The starting design was a 78-residue minibinder, two helices joined by a loop, set against an HTH hxlR-type domain-containing protein from Alphaproteobacteria. All structures and binding outcomes described here were computed, and none was measured in an experiment.

Target sequence: MGRAALSTQICTVARAAALVGDEWTIMILREMFLGTHRFDDFLRQTGMSSHLLSQRLKKLETAGVVRRAAYSQRPPRYEYRLTEMGRALWPVVISLKQWGDRWLGDGETPIGLVHKGCGAVTEPRMTCPECGEPMDAHDSEARLSQGFYDERQRAGKQT

Starting binder sequence: MTEAIRIVEEAIKDLFARQKALFKAVFPLDDKLDEAEENGEEPDEEIVALGREYFEAAMGLTDEIEELEEILEALKSQ

In silico complex, binder last:
């Protein structure tokens, strides 16, 4: 396959996967949404080697997904916090959770979500902003940009 | 070629061990800083500086290890 590296493709899904699509980065994001901030706590909760964790955290920091919590002049607690860009990954992590609960779980979710606004234990779902109705794979279709369409056509001809 | 591969592999192994040791050295320093905070005390500035030095050194070894891993991959692909 003579395609460019995922990070340089036209498809933004490919670029996102190159940045956050590995299992360890997903576990780091899960931990950050659970309130884990310190390097040694990440090690304990994920079981990663210290090298792998440091490598992934540097990658996320360089990309602007996380930042070190050194804004205070007090001693650094070796803390990592999600940026606004990083918090925008919440729907990605929750979608993985909901899919995993349904297809890979044994009935009880390990992680309940509480909507602070209404107090309910709940499950978010996608809705169309134009009409407010739920959306899923059955009632949506993709329209490709010309650039991505052309990229796909070139790949198909390289057999 | 095999000797070059072995030399690089040994260097990577040494850097991993050093990195692990540096992270482990940070934890007791961090505990002392946590204790001072819990007691309402000012943090010991020497402990702050040492903890920061060790953590930054450990994080910096990630780049060195990655550089050697790239060299190793190139040697193995010849």
């Amino acid at each position: 396959m003579g395609r460019a590296a995922l990070s340089t493709q036209i498809c933004t899904v490919a670029r996102a996967a190159a940045l956050v699509g590995d299992e360890w980065t997903i576990m780091i994001l899960r931990e950050m949404f659970l309130g884990t901030h310190r390097f040694d706590d990440f090690l304990r909760q994920t079981g990663m080697s210290s090298h792998l964790l440091s490598q992934r955290l540097k990658k996320l920091e360089t990309a602007g997904v996380v930042r070190r919590a050194a804004y205070s002049q007090r001693p650094p607690r070796y803390e990592y916090r999600l940026t606004e860009m990083g918090r925008a990954l919440w729907p990605v992590v929750i979608s993985l959770k909901q899919w995993g609960d349904r297809w890979l779980g044994d009935g009880e979710t390990p992680i309940g979500l509480v909507h602070k606004g209404c107090g309910a234990v709940t499950e978010p779902r996608m809705t169309c902003p134009e009409c407010g109705e739920p959306m899923d794979a059955h009632d949506s279709e993709a329209r490709l940009s010309q650039g991505f369409y052309d990229e796909r056509q070139r790949a198909g001809k390289q057999t | 070629m095999t000797e070059a591969i072995r030399i690089v592999e040994e260097a990577i192994k040494d850097l991993f061990a050093r990195q692990k040791a540096l992270f482990k050295a940070v934890f007791p320093l961090d505990d002392k800083l946590d204790e001072a905070e819990e007691n309402g005390e000012e943090p010991d500035e020497e402990i702050v500086a040492l903890g920061r030095e060790y953590f930054e050194a450990a994080m910096g070894l990630t780049d060195e290890i990655e550089e050697l891993e790239e060299i190793l991959e190139a040697l193995k692909s010849q």

Both binder helices lay across the target. At one end, binder F16 and I65 rested on target H51. In the middle, binder F23 and F55 met target F39, while binder E56 and D63 formed salt bridges with target R68 and K58. At the other end, binder D30, D34 and E37 faced an arginine patch formed by target R38 and R77, and binder L33, P43 and V48 gathered around target P75.

Each trial altered the parent sequence, meaning the best design up to that point, and was compared with it.

## Trial 1: F55M

Modeling suggested that the binder lost affinity upon F55M. In the parent sequence, F55 on the second helix had packed against target F39 and Y78. The variant could not be placed on the target with confidence, so its contacts were unknown. Methionine is hydrophobic but flexible, and it probably could not replace a flat ring among aromatic neighbors. The substitution was dropped.

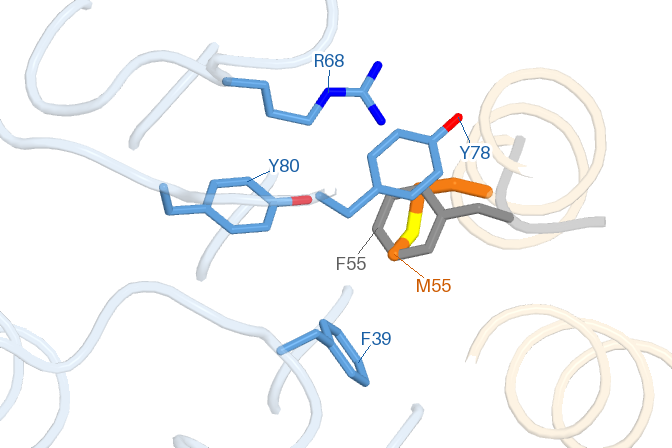
Binder F55M near target F39, R68, Y78 and Y80, with the old side chain in gray, the new one in orange and target residues in blue. In every panel, a dashed line is a polar contact in that particular model; some don't hold up in repeat predictions, and the text doesn't count them.

## Trial 2: F55I and D63L

Predicted affinity following F55I and D63L was lower, and no reliable binding arrangement emerged. Isoleucine took away the ring that had met target F39 and Y78, while leucine removed the charge that had paired with target K58. Either change could have been responsible, although the first echoed the previous trial. Neither was kept.

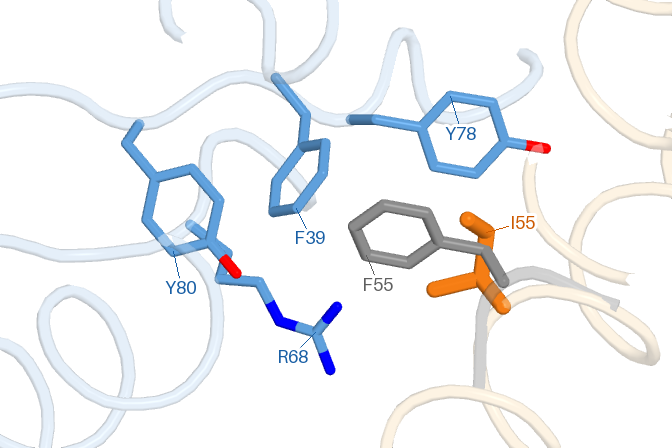
F55I laid onto the parent's pose, near target F39, R68, Y78 and Y80.

## Trial 3: E45V

The expectation from modeling was that E45V left binding about the same. At this position, early in the second helix, neither glutamate nor valine made lasting contact with the target, which probably explained the indifference. Binder E37 gained contact with target R74, to no evident benefit. The parent sequence stayed as it was.

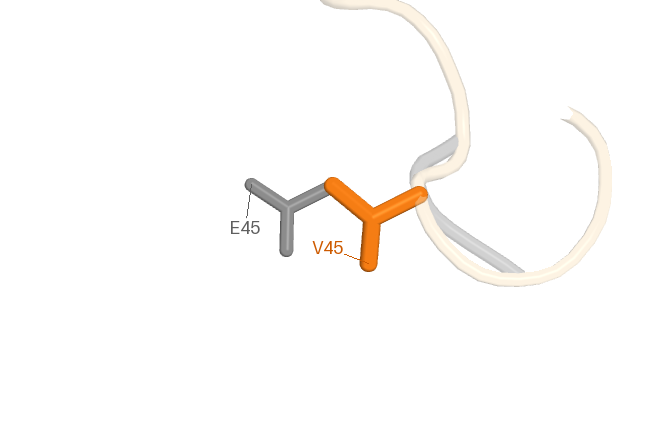
E45V, with no target residue close enough to be drawn.

## Trial 4: E37D and E69D

Together, E37D and E69D left predicted affinity essentially as it was. Both shortened an acidic side chain. Binder position 37 gave up its salt bridge with target R77 and only grazed R74, while position 69 lost its faint contact with target H51. Elsewhere, binder V48 picked up target P76. The lost bridge seemed dispensable, perhaps because binder D30 and D34 also served R77. The pair was not carried forward.

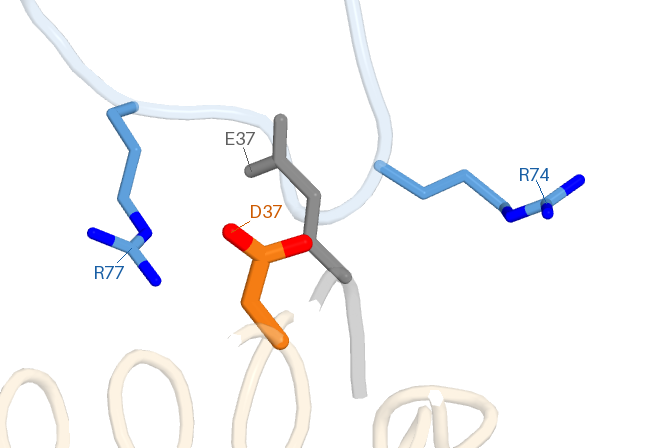
E37D near target R74 and R77.

## Trial 5: E56Q and I65L

After E56Q and I65L, the binder showed a predicted loss in affinity relative to the parent sequence, and its position on the target became uncertain. Glutamine could not reproduce the salt bridge from E56 to target R68, and leucine reshaped the side chain that had rested on target H51. Both looked conservative, but their effects could not be separated. Both were discarded.

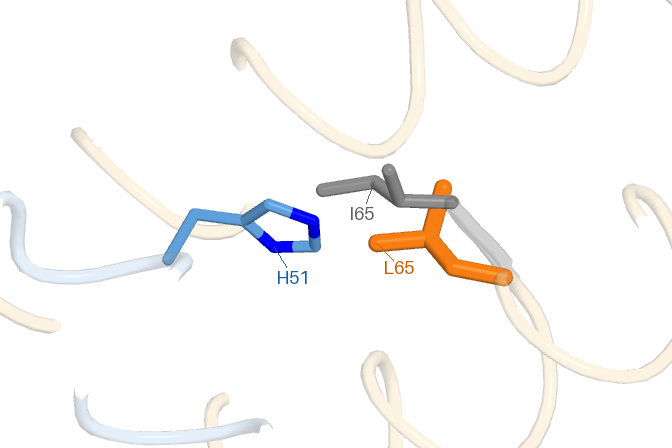
I65L beside target H51.

## Trial 6: L33M and E66K

Modeling suggested that L33M with E66K cost the binder affinity. Binder L33 had packed against target P75, and E66 had hydrogen-bonded to target Q55. The variant yielded no trustworthy complex to inspect. Reversing the charge in the neighborhood of target K58 may have been unfavorable, as may a more flexible side chain against the proline. Neither substitution was retained.

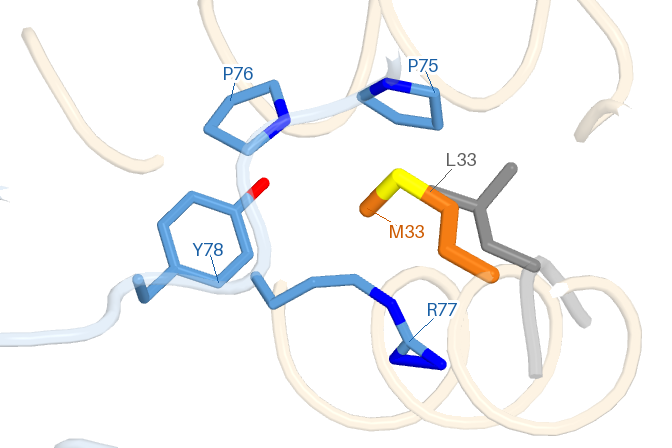
L33M laid onto the parent's pose, near target P75, P76, R77 and Y78.

## Trial 7: K20R and D63T

Computed affinity following K20R and D63T came out lower, again without a dependable pose. Binder K20, on the first helix, had only brushed target S50, and arginine preserved its charge. Threonine, however, could not keep the salt bridge from D63 to target K58. As in trial 2, removing this aspartate accompanied a setback, which suggested that it mattered without proving it. The parent sequence was unchanged.

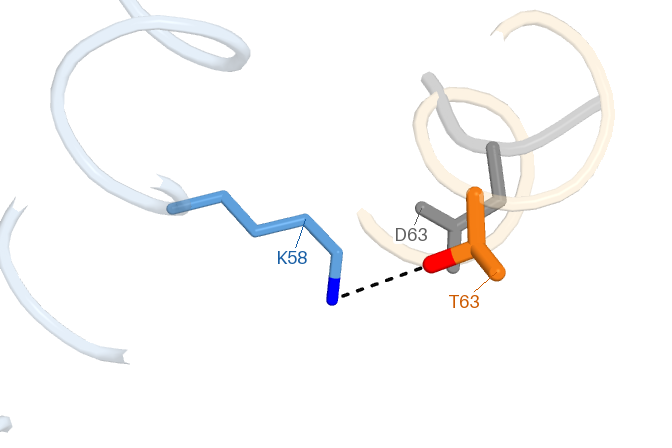
D63T beside target K58.

## Trial 8: F55Y and E56F

The prediction for F55Y with E56F was weaker binding, and the model could not settle on a placement. Tyrosine added a hydroxyl to the ring that had packed against target F39 and Y78, and phenylalanine removed the acidic partner of target R68. Either might have been costly, so the trial did not show whether tyrosine alone would fit. Both were set aside.

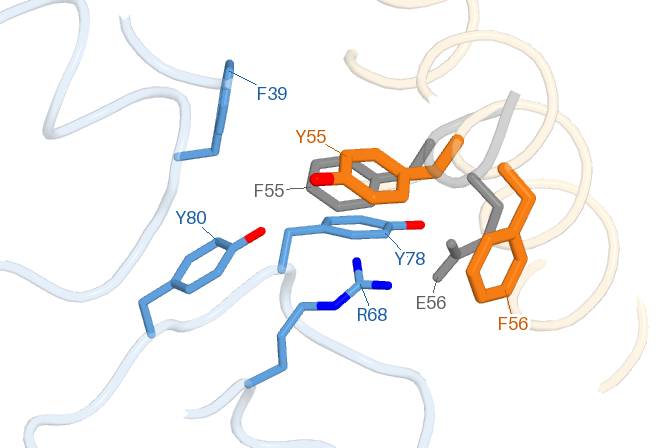
F55Y and E56F laid onto the parent's pose, near target F39, R68, Y78 and Y80.

## Trial 9: F16I and P43L

F16I with P43L improved predicted affinity for the target. Binder I16 packed against target H51 as phenylalanine had, though binder Q19 and T62 lost their contacts with that histidine. In the loop, P43 had rested on target P75, whereas leucine only skimmed R74. These contacts did not explain the gain, and neither substitution could be credited alone. Both entered the parent sequence.

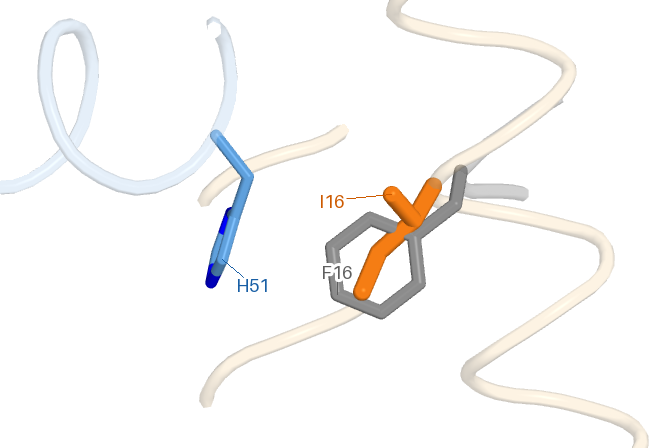
F16I beside target H51.

## Trial 10: R52Q

After R52Q, the binder showed a modeled gain in affinity over the parent sequence. Position 52, on the second helix, had made a backbone hydrogen bond with target Y78. With glutamine, it hydrogen-bonded to the backbone of target P76 and packed against Y78. A shorter, neutral amide probably suited this spot because it could bond to the backbone without bringing positive charge toward target R77. The substitution was kept.

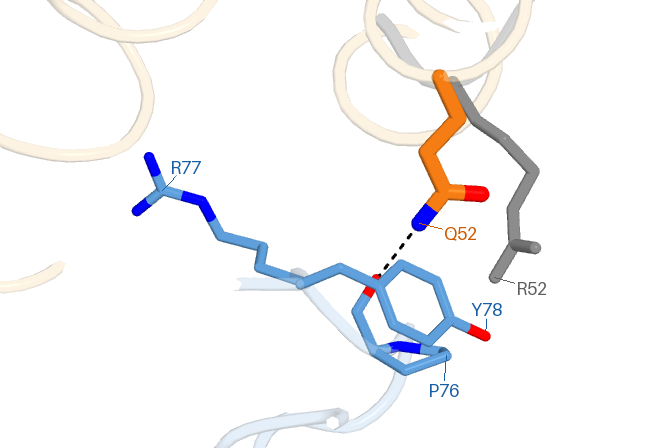
R52Q near target P76, R77 and Y78.

## Trial 11: F27K

Modeling indicated that affinity fell upon F27K. Binder F27, on the first helix, had packed against the target's D40 and L43. Lysine made only glancing contact with D40 and formed no salt bridge, despite their opposite charges. It appeared to give up nonpolar packing while introducing a charge that found no firm partner. It was not adopted.

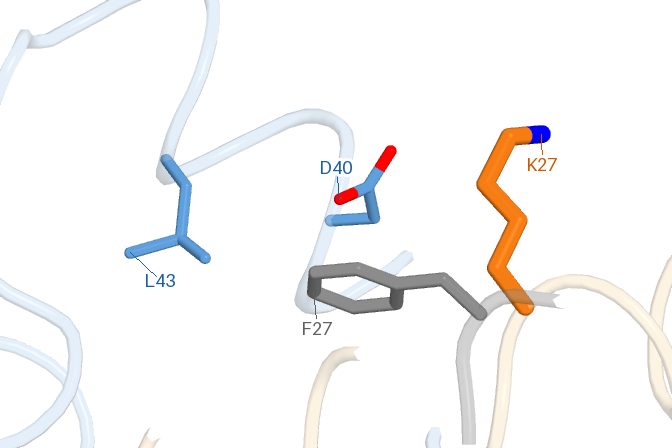
Binder F27K near target D40 and L43.

## Trial 12: K20D and D30N

Predicted affinity following K20D and D30N was higher. Where lysine had scarcely reached target S50, binder D20 hydrogen-bonded to it. Binder D30 had formed salt bridges with target R38 and R77, but had also sat close to the negatively charged target D40. Asparagine gave up those bridges and hydrogen-bonded to both D40 and R77, plausibly relieving the repulsion.

Elsewhere, binder D31 gained a salt bridge with target R44, and binder E37 and E66 packed against target R77 and Q55, respectively. Either substitution might have driven the gain, and both were carried forward.

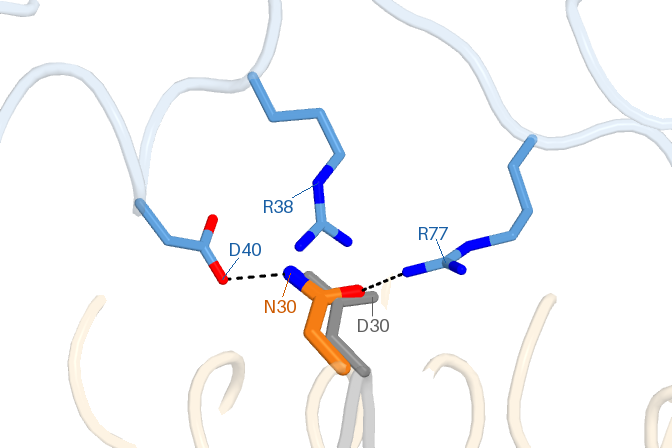
D30N near target R38, D40 and R77.

## Trial 13: F27A and T62V

The model's expectation was that F27A with T62V strengthened binding. Alanine lost the ring's packing against the target's D40 and L43, keeping only a light touch on D40. On the second helix, T62 had hydrogen-bonded to target S54 and packed against Q55. Valine, similar in shape but nonpolar, packed against S54, Q55 and K58. The recently gained contacts of binder D31 and E66 disappeared.

The ring at position 27 was thus not essential in this combination. Alanine may have been easier to accommodate than lysine, or valine may have outweighed a cost. Both joined the parent sequence.

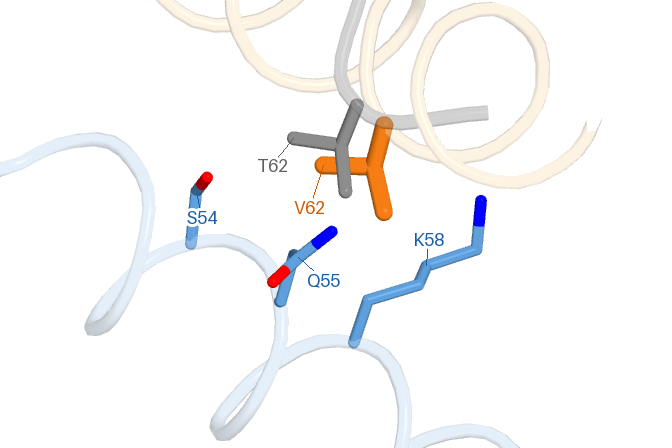
T62V near target S54, Q55 and K58.

## Trial 14: L43F

L43F weakened predicted affinity for the target. By this stage, binder L43 lay against target P75 and R77, whereas phenylalanine packed against R74 instead. Binder N30 lost its hydrogen bond to target R77, E45 left target P75, and F55 traded target R68 for Y78. The ring seemed to fit the leucine's place poorly and to shift the wider interface. Leucine was retained.

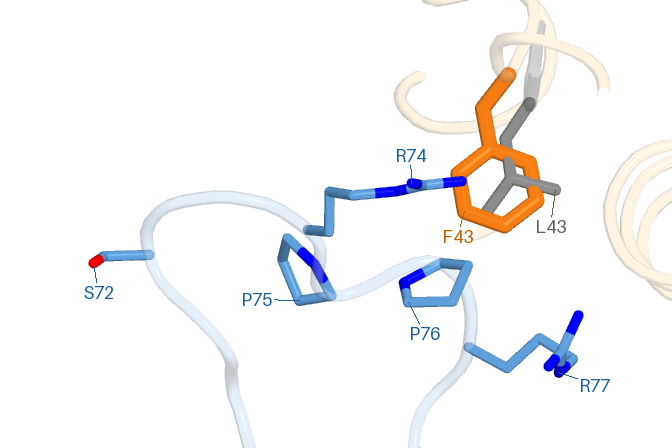
Binder L43F near target S72, R74, P75, P76 and R77.

## Trial 15: E45V and V48A

After E45V and V48A, predicted affinity was roughly level with that of the parent sequence. Binder E45 had come to rest on target P75, which valine scarcely reached. Alanine at position 48 kept contact with P75 but lost the contact that V48 had made with target R77. The start of the second helix apparently tolerated some trimming. The pair was not taken up.

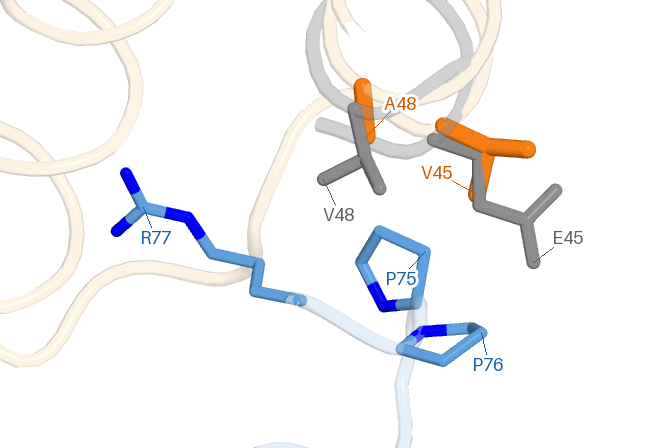
V48A and E45V near target P75, P76 and R77.

## Trial 16: L43P

Modeling suggested that the binder lost affinity upon L43P, which restored the original loop residue. Like phenylalanine, proline left target P75 and R77 for R74, and the same contacts of binder N30, E45 and F55 were lost. A new salt bridge from binder E45 to target R74, and packing of binder F55 and E56 on target Y78, did not compensate. This isolated leucine's value in the current parent sequence, where its reach and shape probably seated the loop better. Leucine stayed.

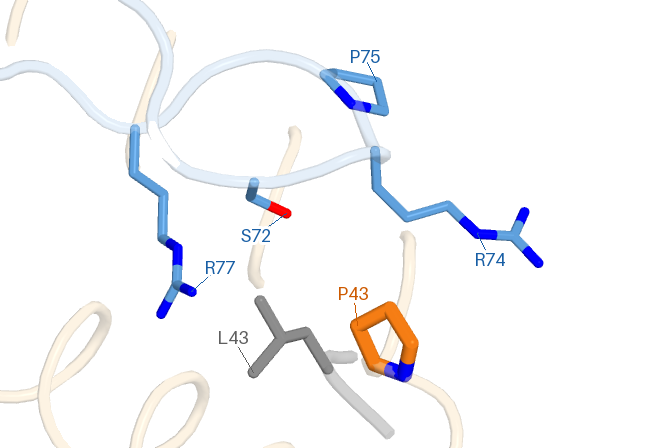
Binder L43P near target S72, R74, P75 and R77.

## The resulting design

The best design came from trial 13 and carried F16I, K20D, F27A, D30N, P43L, R52Q and T62V. It was predicted to bind far better than the starting design, and its interface was modeled with confidence.

Final binder sequence: MTEAIRIVEEAIKDLIARQDALFKAVAPLNDKLDEAEENGEELDEEIVALGQEYFEAAMGLVDEIEELEEILEALKSQ

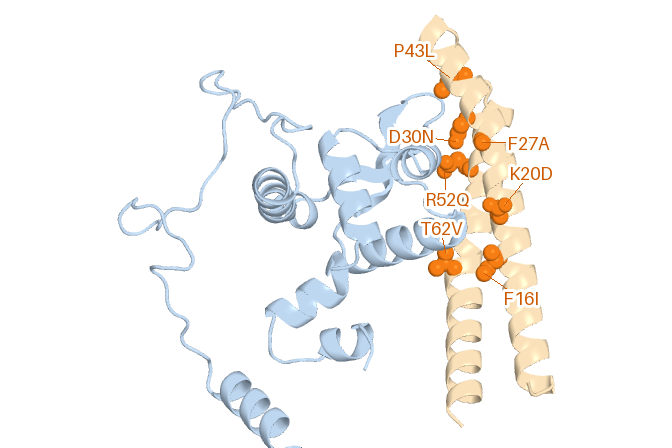
The whole final complex, with the target in pale blue, the binder in pale orange and the side chains that differ from the start as orange spheres.

## What this target wants from a binder

The predictions favored a hydrophobic center, with binder F23 and F55 against target F39, and F55 also reaching R68 and Y80. Binder I16 and I65 covered target H51, while M59 and V62 lay against target S54 and K58. Single substitutions supported phenylalanine at binder position 55, leucine at 43 against target P75 and R77, and neutral glutamine at 52 beside target Y78.

Around that center, the favored design matched polar groups to their neighbors. Acidic binder D34, E56 and D63 faced target R38 and R77, R68, and K58, respectively. Binder D20 hydrogen-bonded to target S50, and neutral N30 sat where target arginines adjoined the acidic D40. The evidence for these choices came from paired substitutions or contacts alone, so it was less direct. Binder positions 37, 45, 48 and 69 tolerated the changes tried.

The predictions argued against methionine at binder position 55, lysine at 27, and phenylalanine or proline at 43. More tentatively, they discouraged removing the acids at 56 and 63 or reversing the charge at 66.